# Design review: a minibinder against a bacterial KTSC domain-containing protein

Target, the KTSC domain-containing protein: MEMHSVESSNLIAVGYDEERMVLRVEFKGGVTYDYFDVPLREYQGLMGAGSHGEYMNVHIRTSYRYQRL

Starting minibinder, 93 residues: MKIFMSKEEKEILAEMFKIAREYAKENGAKSFEELSPEKQAEAVLKLIEEYNLSPEEGMEYYEIMMSGAPEEDLSPSQRETIRKVRELVEKYQ

The site on the target included a helical stretch carrying Gly53, Glu54, Asn57, Val58 and Arg61, and the loop from Thr62 to Arg65 that followed it. The strands contributed a largely hydrophobic group of Phe27, Val31 and Tyr33, along with Tyr66 and Arg68, and another loop supplied Ser9 and Asn10.

Every structure and outcome here was computed, and no binding was measured in an experiment. A script chose the changes and applied each set to the baseline, meaning the best design up to that point. The first baseline was the starting design, which the calculation could not place reliably on the target.

## 1. L13V

L13V scored below the starting design and was dropped. It replaced a leucine in the binder's first helix with a shorter, β-branched residue that is generally less suited to helices. Neither design had a dependable position on the target, so no contact could account for the loss.

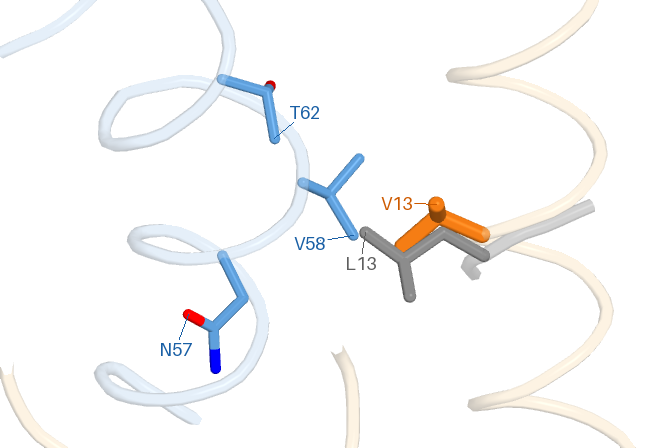
The L13V change, with the old side chain in gray, the new one in orange, and target Asn57, Val58 and Thr62 in blue. In every panel, a dashed line is a polar contact in that particular model; only those that persist from model to model count as bonds in the text.

## 2. K2R/F17G

The calculation disfavored K2R/F17G, and the starting design remained the baseline. K2R preserved a positive charge in the binder's N-terminal loop, while F17G removed an aromatic ring from the first helix. Glycine tends to destabilize helices, which offered one possible explanation, but the binding mode stayed uncertain and neither change was tested alone.

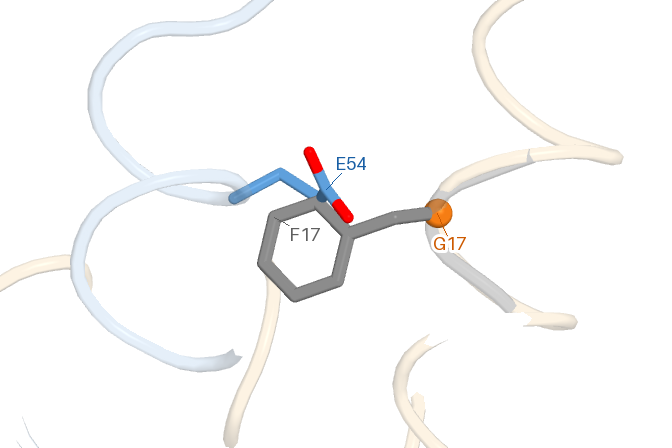
F17G and target Glu54, with the old binder superimposed on the new pose.

## 3. G68W

G68W scored about level with the baseline and was not kept. With glycine at this loop position, the binder had lacked a settled placement. In the variant, Trp68 hydrogen-bonded to target Asn10 and lay against both Asn10 and Gly53. These plausible contacts did not add up to a predicted gain.

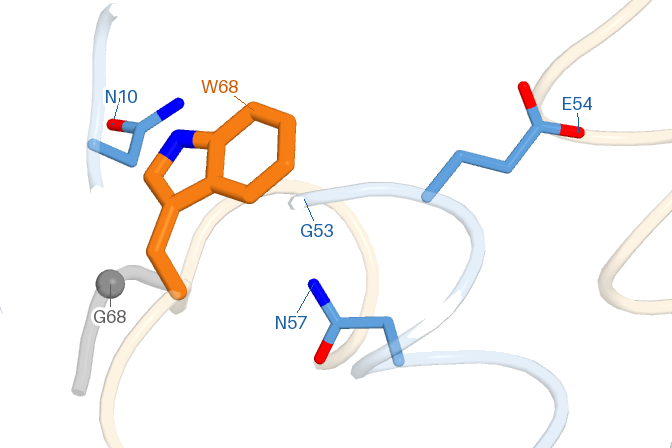
G68W with target Asn10, Gly53, Glu54 and Asn57.

## 4. M5Y

M5Y brought a large predicted gain and became the baseline. Where the Met5 design had no reliable placement, Tyr5 in the binder's N-terminal loop rested against target Thr62, and the two residues shared a backbone-to-backbone hydrogen bond.

Methionine has the same backbone groups, so that bond alone could not explain the preference. The flatter, more rigid tyrosine side chain may have fitted against Thr62 in a way that held the two backbones in register.

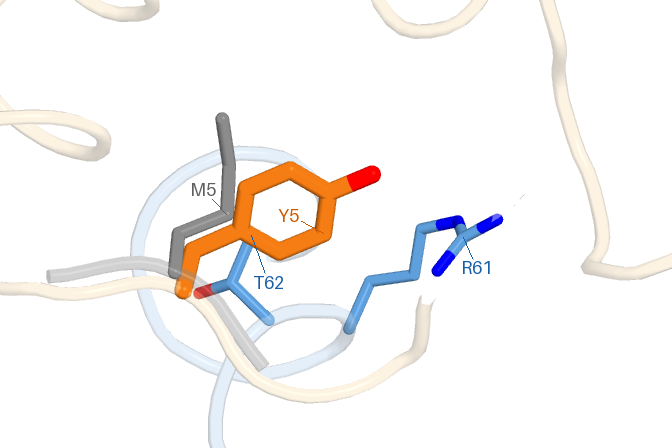
M5Y beside target Arg61 and Thr62.

## 5. A69I

A69I was predicted to be helpful and was carried forward with M5Y. Both the old and the new residue at this binder loop position touched target Phe27 and Tyr33. Isoleucine offered more hydrocarbon surface to those aromatic rings and probably filled the space more completely.

Other contacts shifted too. Binder Ile3 and Gly68 gained backbone hydrogen bonds to target Arg61, and binder Asp73 came against target Val31. In exchange, binder Ala14 lost its packing with target Val58, while target Asn57 lost its packing with binder Ile64 and its bond to the Ser67 backbone. Some of the benefit may have come from this rearrangement.

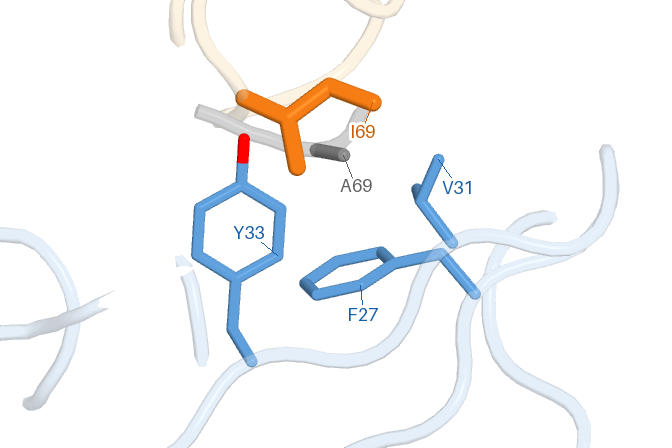
A69I with target Phe27, Val31 and Tyr33.

## 6. I3E/I64V

I3E/I64V scored above the baseline, and both changes were retained. In the binder's N-terminal loop, Glu3 kept the backbone hydrogen bond to target Arg61 and the contact with target Tyr66 that isoleucine had made. In the third helix, Val64 likewise kept a backbone bond to target Asn57. Elsewhere, binder Glu33 gained a hydrogen bond to target Ser9.

A negative charge may have suited the neighborhood of target Arg61 and Arg65, although no salt bridge appeared. The contacts did not clearly explain the gain, and it could not be assigned to either change.

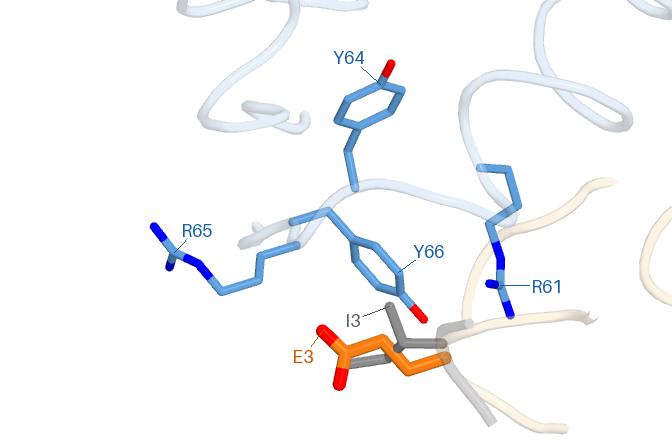
I3E with target Arg61, Tyr64, Arg65 and Tyr66.

## 7. K10T/E33N

K10T/E33N produced a large predicted loss and was discarded. Lys10, in the binder's first helix, had leaned on target Thr62 and hydrogen-bonded to Ser63, while binder loop residue Glu33 had bonded to target Ser9. The variant could no longer be placed with confidence. Threonine may have been too short to reach the target loop as lysine did, though the paired change left the cause open.

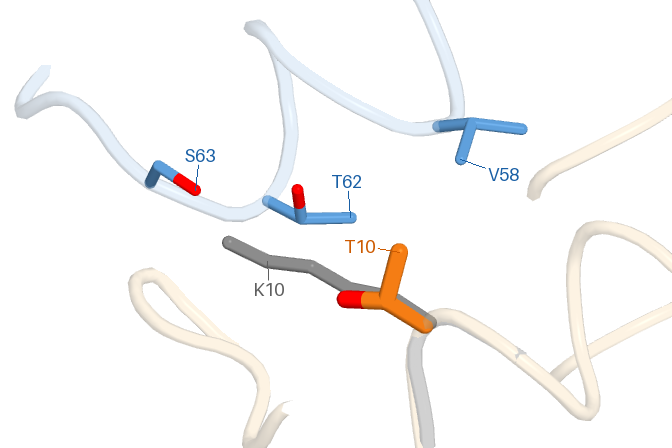
K10T with target Val58, Thr62 and Ser63, the variant superimposed on the earlier design's pose.

## 8. D73W

D73W was strongly disfavored by the calculation, so the baseline stood. Binder loop residue Asp73 had formed a salt bridge with target Arg68, hydrogen-bonded to Tyr33, and packed against Val31 and Arg68. Tryptophan made none of these contacts and lay against target Lys28 and Gly29 instead.

Binder Glu72 took up a salt bridge with Arg68, and binder Ser67 and Pro70 reached target Arg61 and Tyr66, respectively. However, binder Lys2 and Glu3 lost their backbone bonds to Arg61, and Glu3 left Tyr66. The bulky, neutral ring apparently shifted the interface, and the new contacts did not compensate.

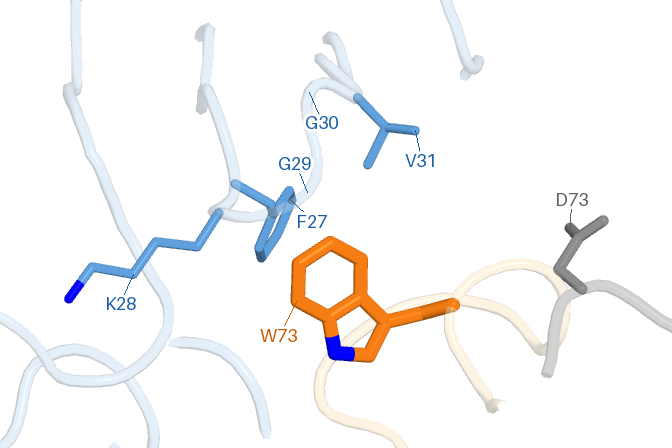
D73W with target Phe27 through Val31, the old binder superimposed on the new pose.

## 9. R21M

R21M was predicted to be harmful and was not adopted. Arg21, in the binder's first helix, had made a salt bridge with target Glu54, whereas methionine found no consistent partner. Methionine is also long and flexible, so the missing positive charge was the likeliest cause.

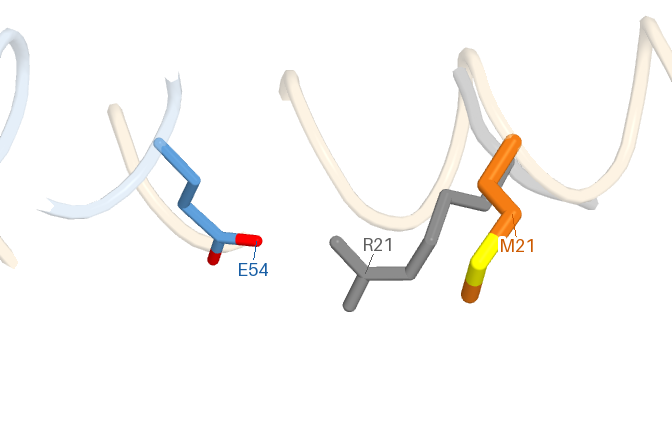
R21M and target Glu54.

## 10. A14V

A14V was predicted to be harmless but no improvement, and the baseline kept alanine. Ala14, in the binder's first helix, had only grazed target Glu54 and Val58. Valine made fuller contact with Val58, while the bond from binder Glu33 to target Ser9 disappeared. There seemed to be room for a somewhat larger hydrophobic residue here, with no net reward for it.

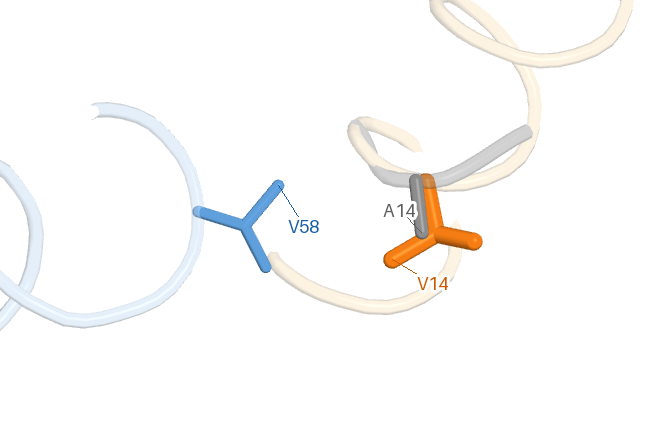
A14V and target Val58.

## 11. F4L/S67L

F4L/S67L scored far below the baseline and was rejected. Phe4, in the binder's N-terminal loop, had spread across target Ser63, Tyr64 and Arg65, but leucine reached only Ser63. Binder loop residue Ser67 had made a backbone hydrogen bond to target Asn10, and its replacement held no lasting contact.

Binder Glu3 and Gly68 also lost their backbone bonds to target Arg61, and Glu33 lost its bond to target Ser9. Reduced coverage at position 4, a disturbed loop around position 67, or both could have been responsible.

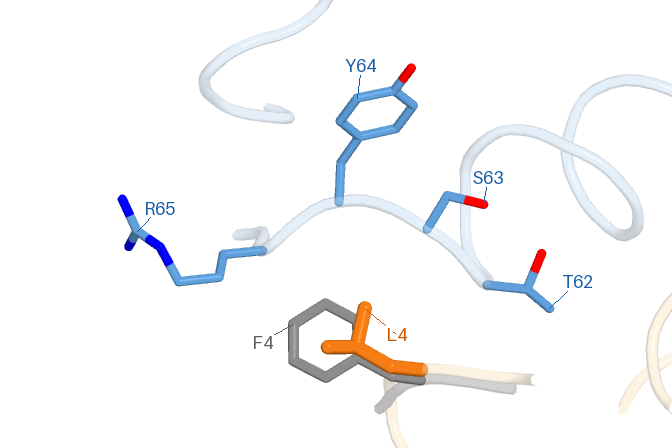
F4L with target Thr62, Ser63, Tyr64 and Arg65.

## 12. I69V

I69V gave a large predicted loss, and isoleucine stayed. Valine still touched target Phe27 and Tyr33, but neighboring binder Gly68 lost its backbone bond to target Arg61, and binder Glu33 again let go of target Ser9.

Both alanine and valine had now scored below isoleucine at this position, despite having the same partners. The additional carbon of isoleucine over valine probably improved the fit against the rings and helped to position the surrounding loop.

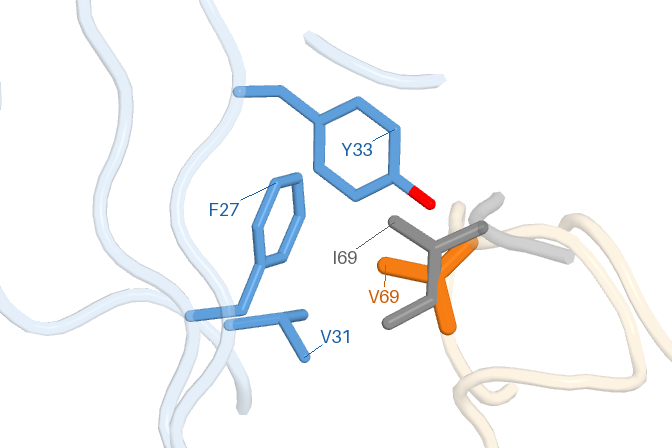
I69V with target Phe27, Val31 and Tyr33.

## 13. E3W/G68Y

The calculation heavily disfavored E3W/G68Y, and neither change was kept. Both binder loop positions had made backbone hydrogen bonds to target Arg61, and Glu3 had also touched target Tyr66. No trustworthy binding mode remained. Two large rings may have crowded the area around Arg61, or the loop may have needed glycine's conformational freedom. The earlier G68W variant had been neutral, but its baseline had no established interface to disrupt.

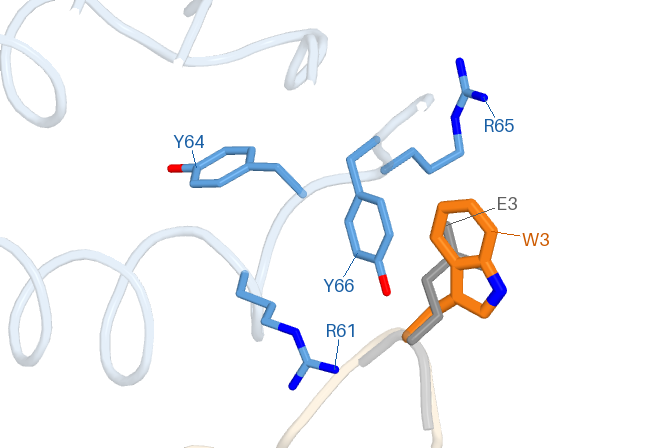
E3W with target Arg61, Tyr64, Arg65 and Tyr66.

## 14. Y5L

Y5L was predicted to be very harmful and was set aside. Binder Tyr5 had provided packing and a backbone hydrogen bond at target Thr62, and with leucine the binder's placement became uncertain again. Since neither methionine nor leucine could stand in, hydrophobic character alone seemed insufficient. These variants did not distinguish the role of tyrosine's ring from that of its hydroxyl.

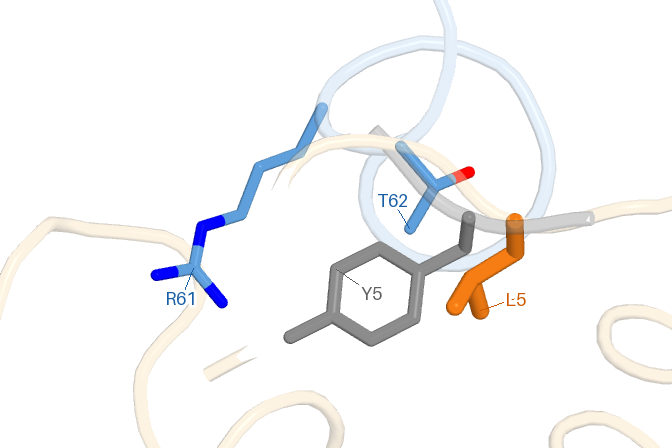
Y5L beside target Arg61 and Thr62.

## 15. F4Y/D73E

F4Y/D73E fell far below the baseline, which was left unchanged. Binder Phe4 had covered target Ser63 through Arg65, and binder Asp73 had engaged target Val31, Tyr33 and Arg68. The variant had no reliable pose in which to compare these contacts.

Both changes were conservative, adding a hydroxyl to one residue and a methylene to the other. The result suggested tight geometric requirements at one or both positions.

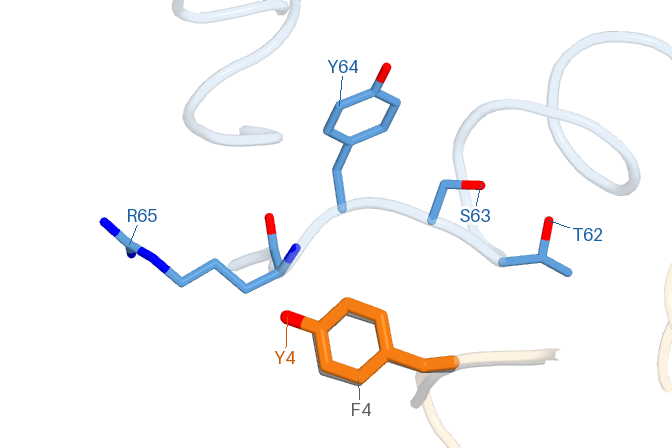
F4Y with target Thr62, Ser63, Tyr64 and Arg65.

## 16. E3R

E3R led to a large predicted loss and was dropped. Binder Glu3 had bonded through its backbone to target Arg61 and rested on Tyr66, whereas arginine only brushed target Thr62. Binder Lys2 and Met65 lost their backbone bonds to target Arg61 and Asn57, respectively, and the Glu33 bond to target Ser9 went as well. New packing of binder Ala14 on target Val58 and binder Pro70 on Tyr66 did not make up the difference.

Uncharged isoleucine had supported the same local contacts as glutamate, so repulsion from target Arg61 and Arg65 was a reasonable explanation.

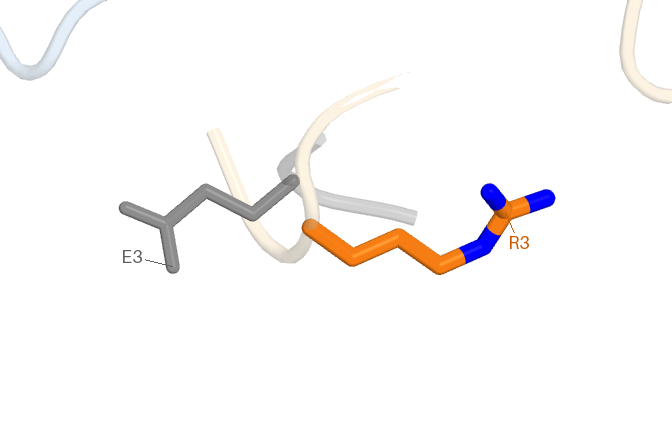
E3R, with the old binder superimposed on the new pose and no target residue near enough to be drawn.

## 17. E33D

E33D made essentially no predicted difference, and the baseline retained glutamate. The shorter aspartate in this binder loop gave up the hydrogen bond to target Ser9 and found no other steady partner. Together with A14V, this suggested that the bond mattered little. It also pointed toward K10T as the more damaging half of K10T/E33N, although asparagine, unlike aspartate, had removed the charge at position 33.

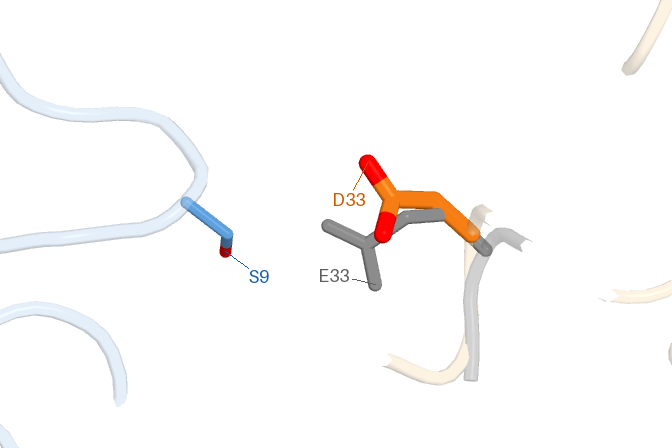
E33D and target Ser9.

## The resulting design

The best design was variant 6, which carried I3E/M5Y/I64V/A69I. It scored far above the starting design, and its interface was predicted with confidence.

Final sequence: MKEFYSKEEKEILAEMFKIAREYAKENGAKSFEELSPEKQAEAVLKLIEEYNLSPEEGMEYYEVMMSGIPEEDLSPSQRETIRKVRELVEKYQ

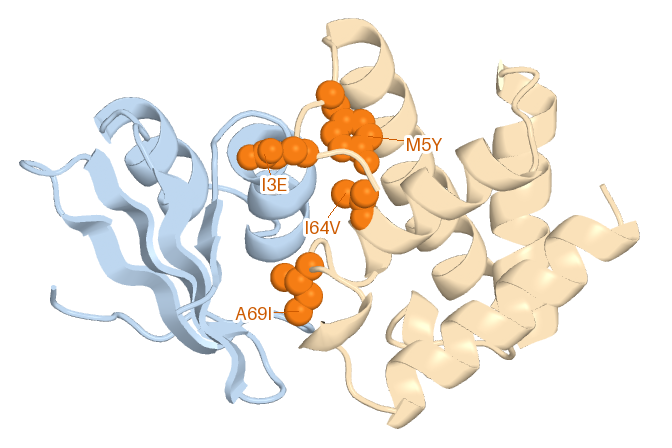
The whole final complex, with the target in pale blue, the binder in pale orange, and side chains that differ from the start as orange spheres.

## What the predictions favored

Along target Arg61 to Tyr66, the predictions favored an N-terminal binder loop held by backbone hydrogen bonds and aromatic packing. Tyr5 against target Thr62 had the clearest support. Glutamate was preferred to arginine at position 3. Binder Phe4 and Lys10 also appeared worth preserving, although they were changed only in pairs.

On the target's strands, the predictions favored isoleucine at binder position 69 against Phe27 and Tyr33, and a short acidic side chain, Asp73, facing target Tyr33 and Arg68. On the target's helix, they favored a positive residue at binder position 21 opposite Glu54. Binder Leu13 and Phe17 supplied hydrophobic contact around target Val58, but neither was varied once the pose was established. Backbone bonds from binder Val64 and Met65 to target Asn57, Ser67 to target Asn10, and Gly68 to target Arg61 further supported the modelled interface.

The predictions argued against aliphatic replacements for Tyr5, smaller residues at position 69, a positive charge at position 3, a bulky neutral residue at position 73, and loss of the charge at position 21. Added bulk at positions 3, 67 and 68 was suspect on the evidence of paired changes. Positions 14 and 33 tolerated conservative changes without benefiting from them.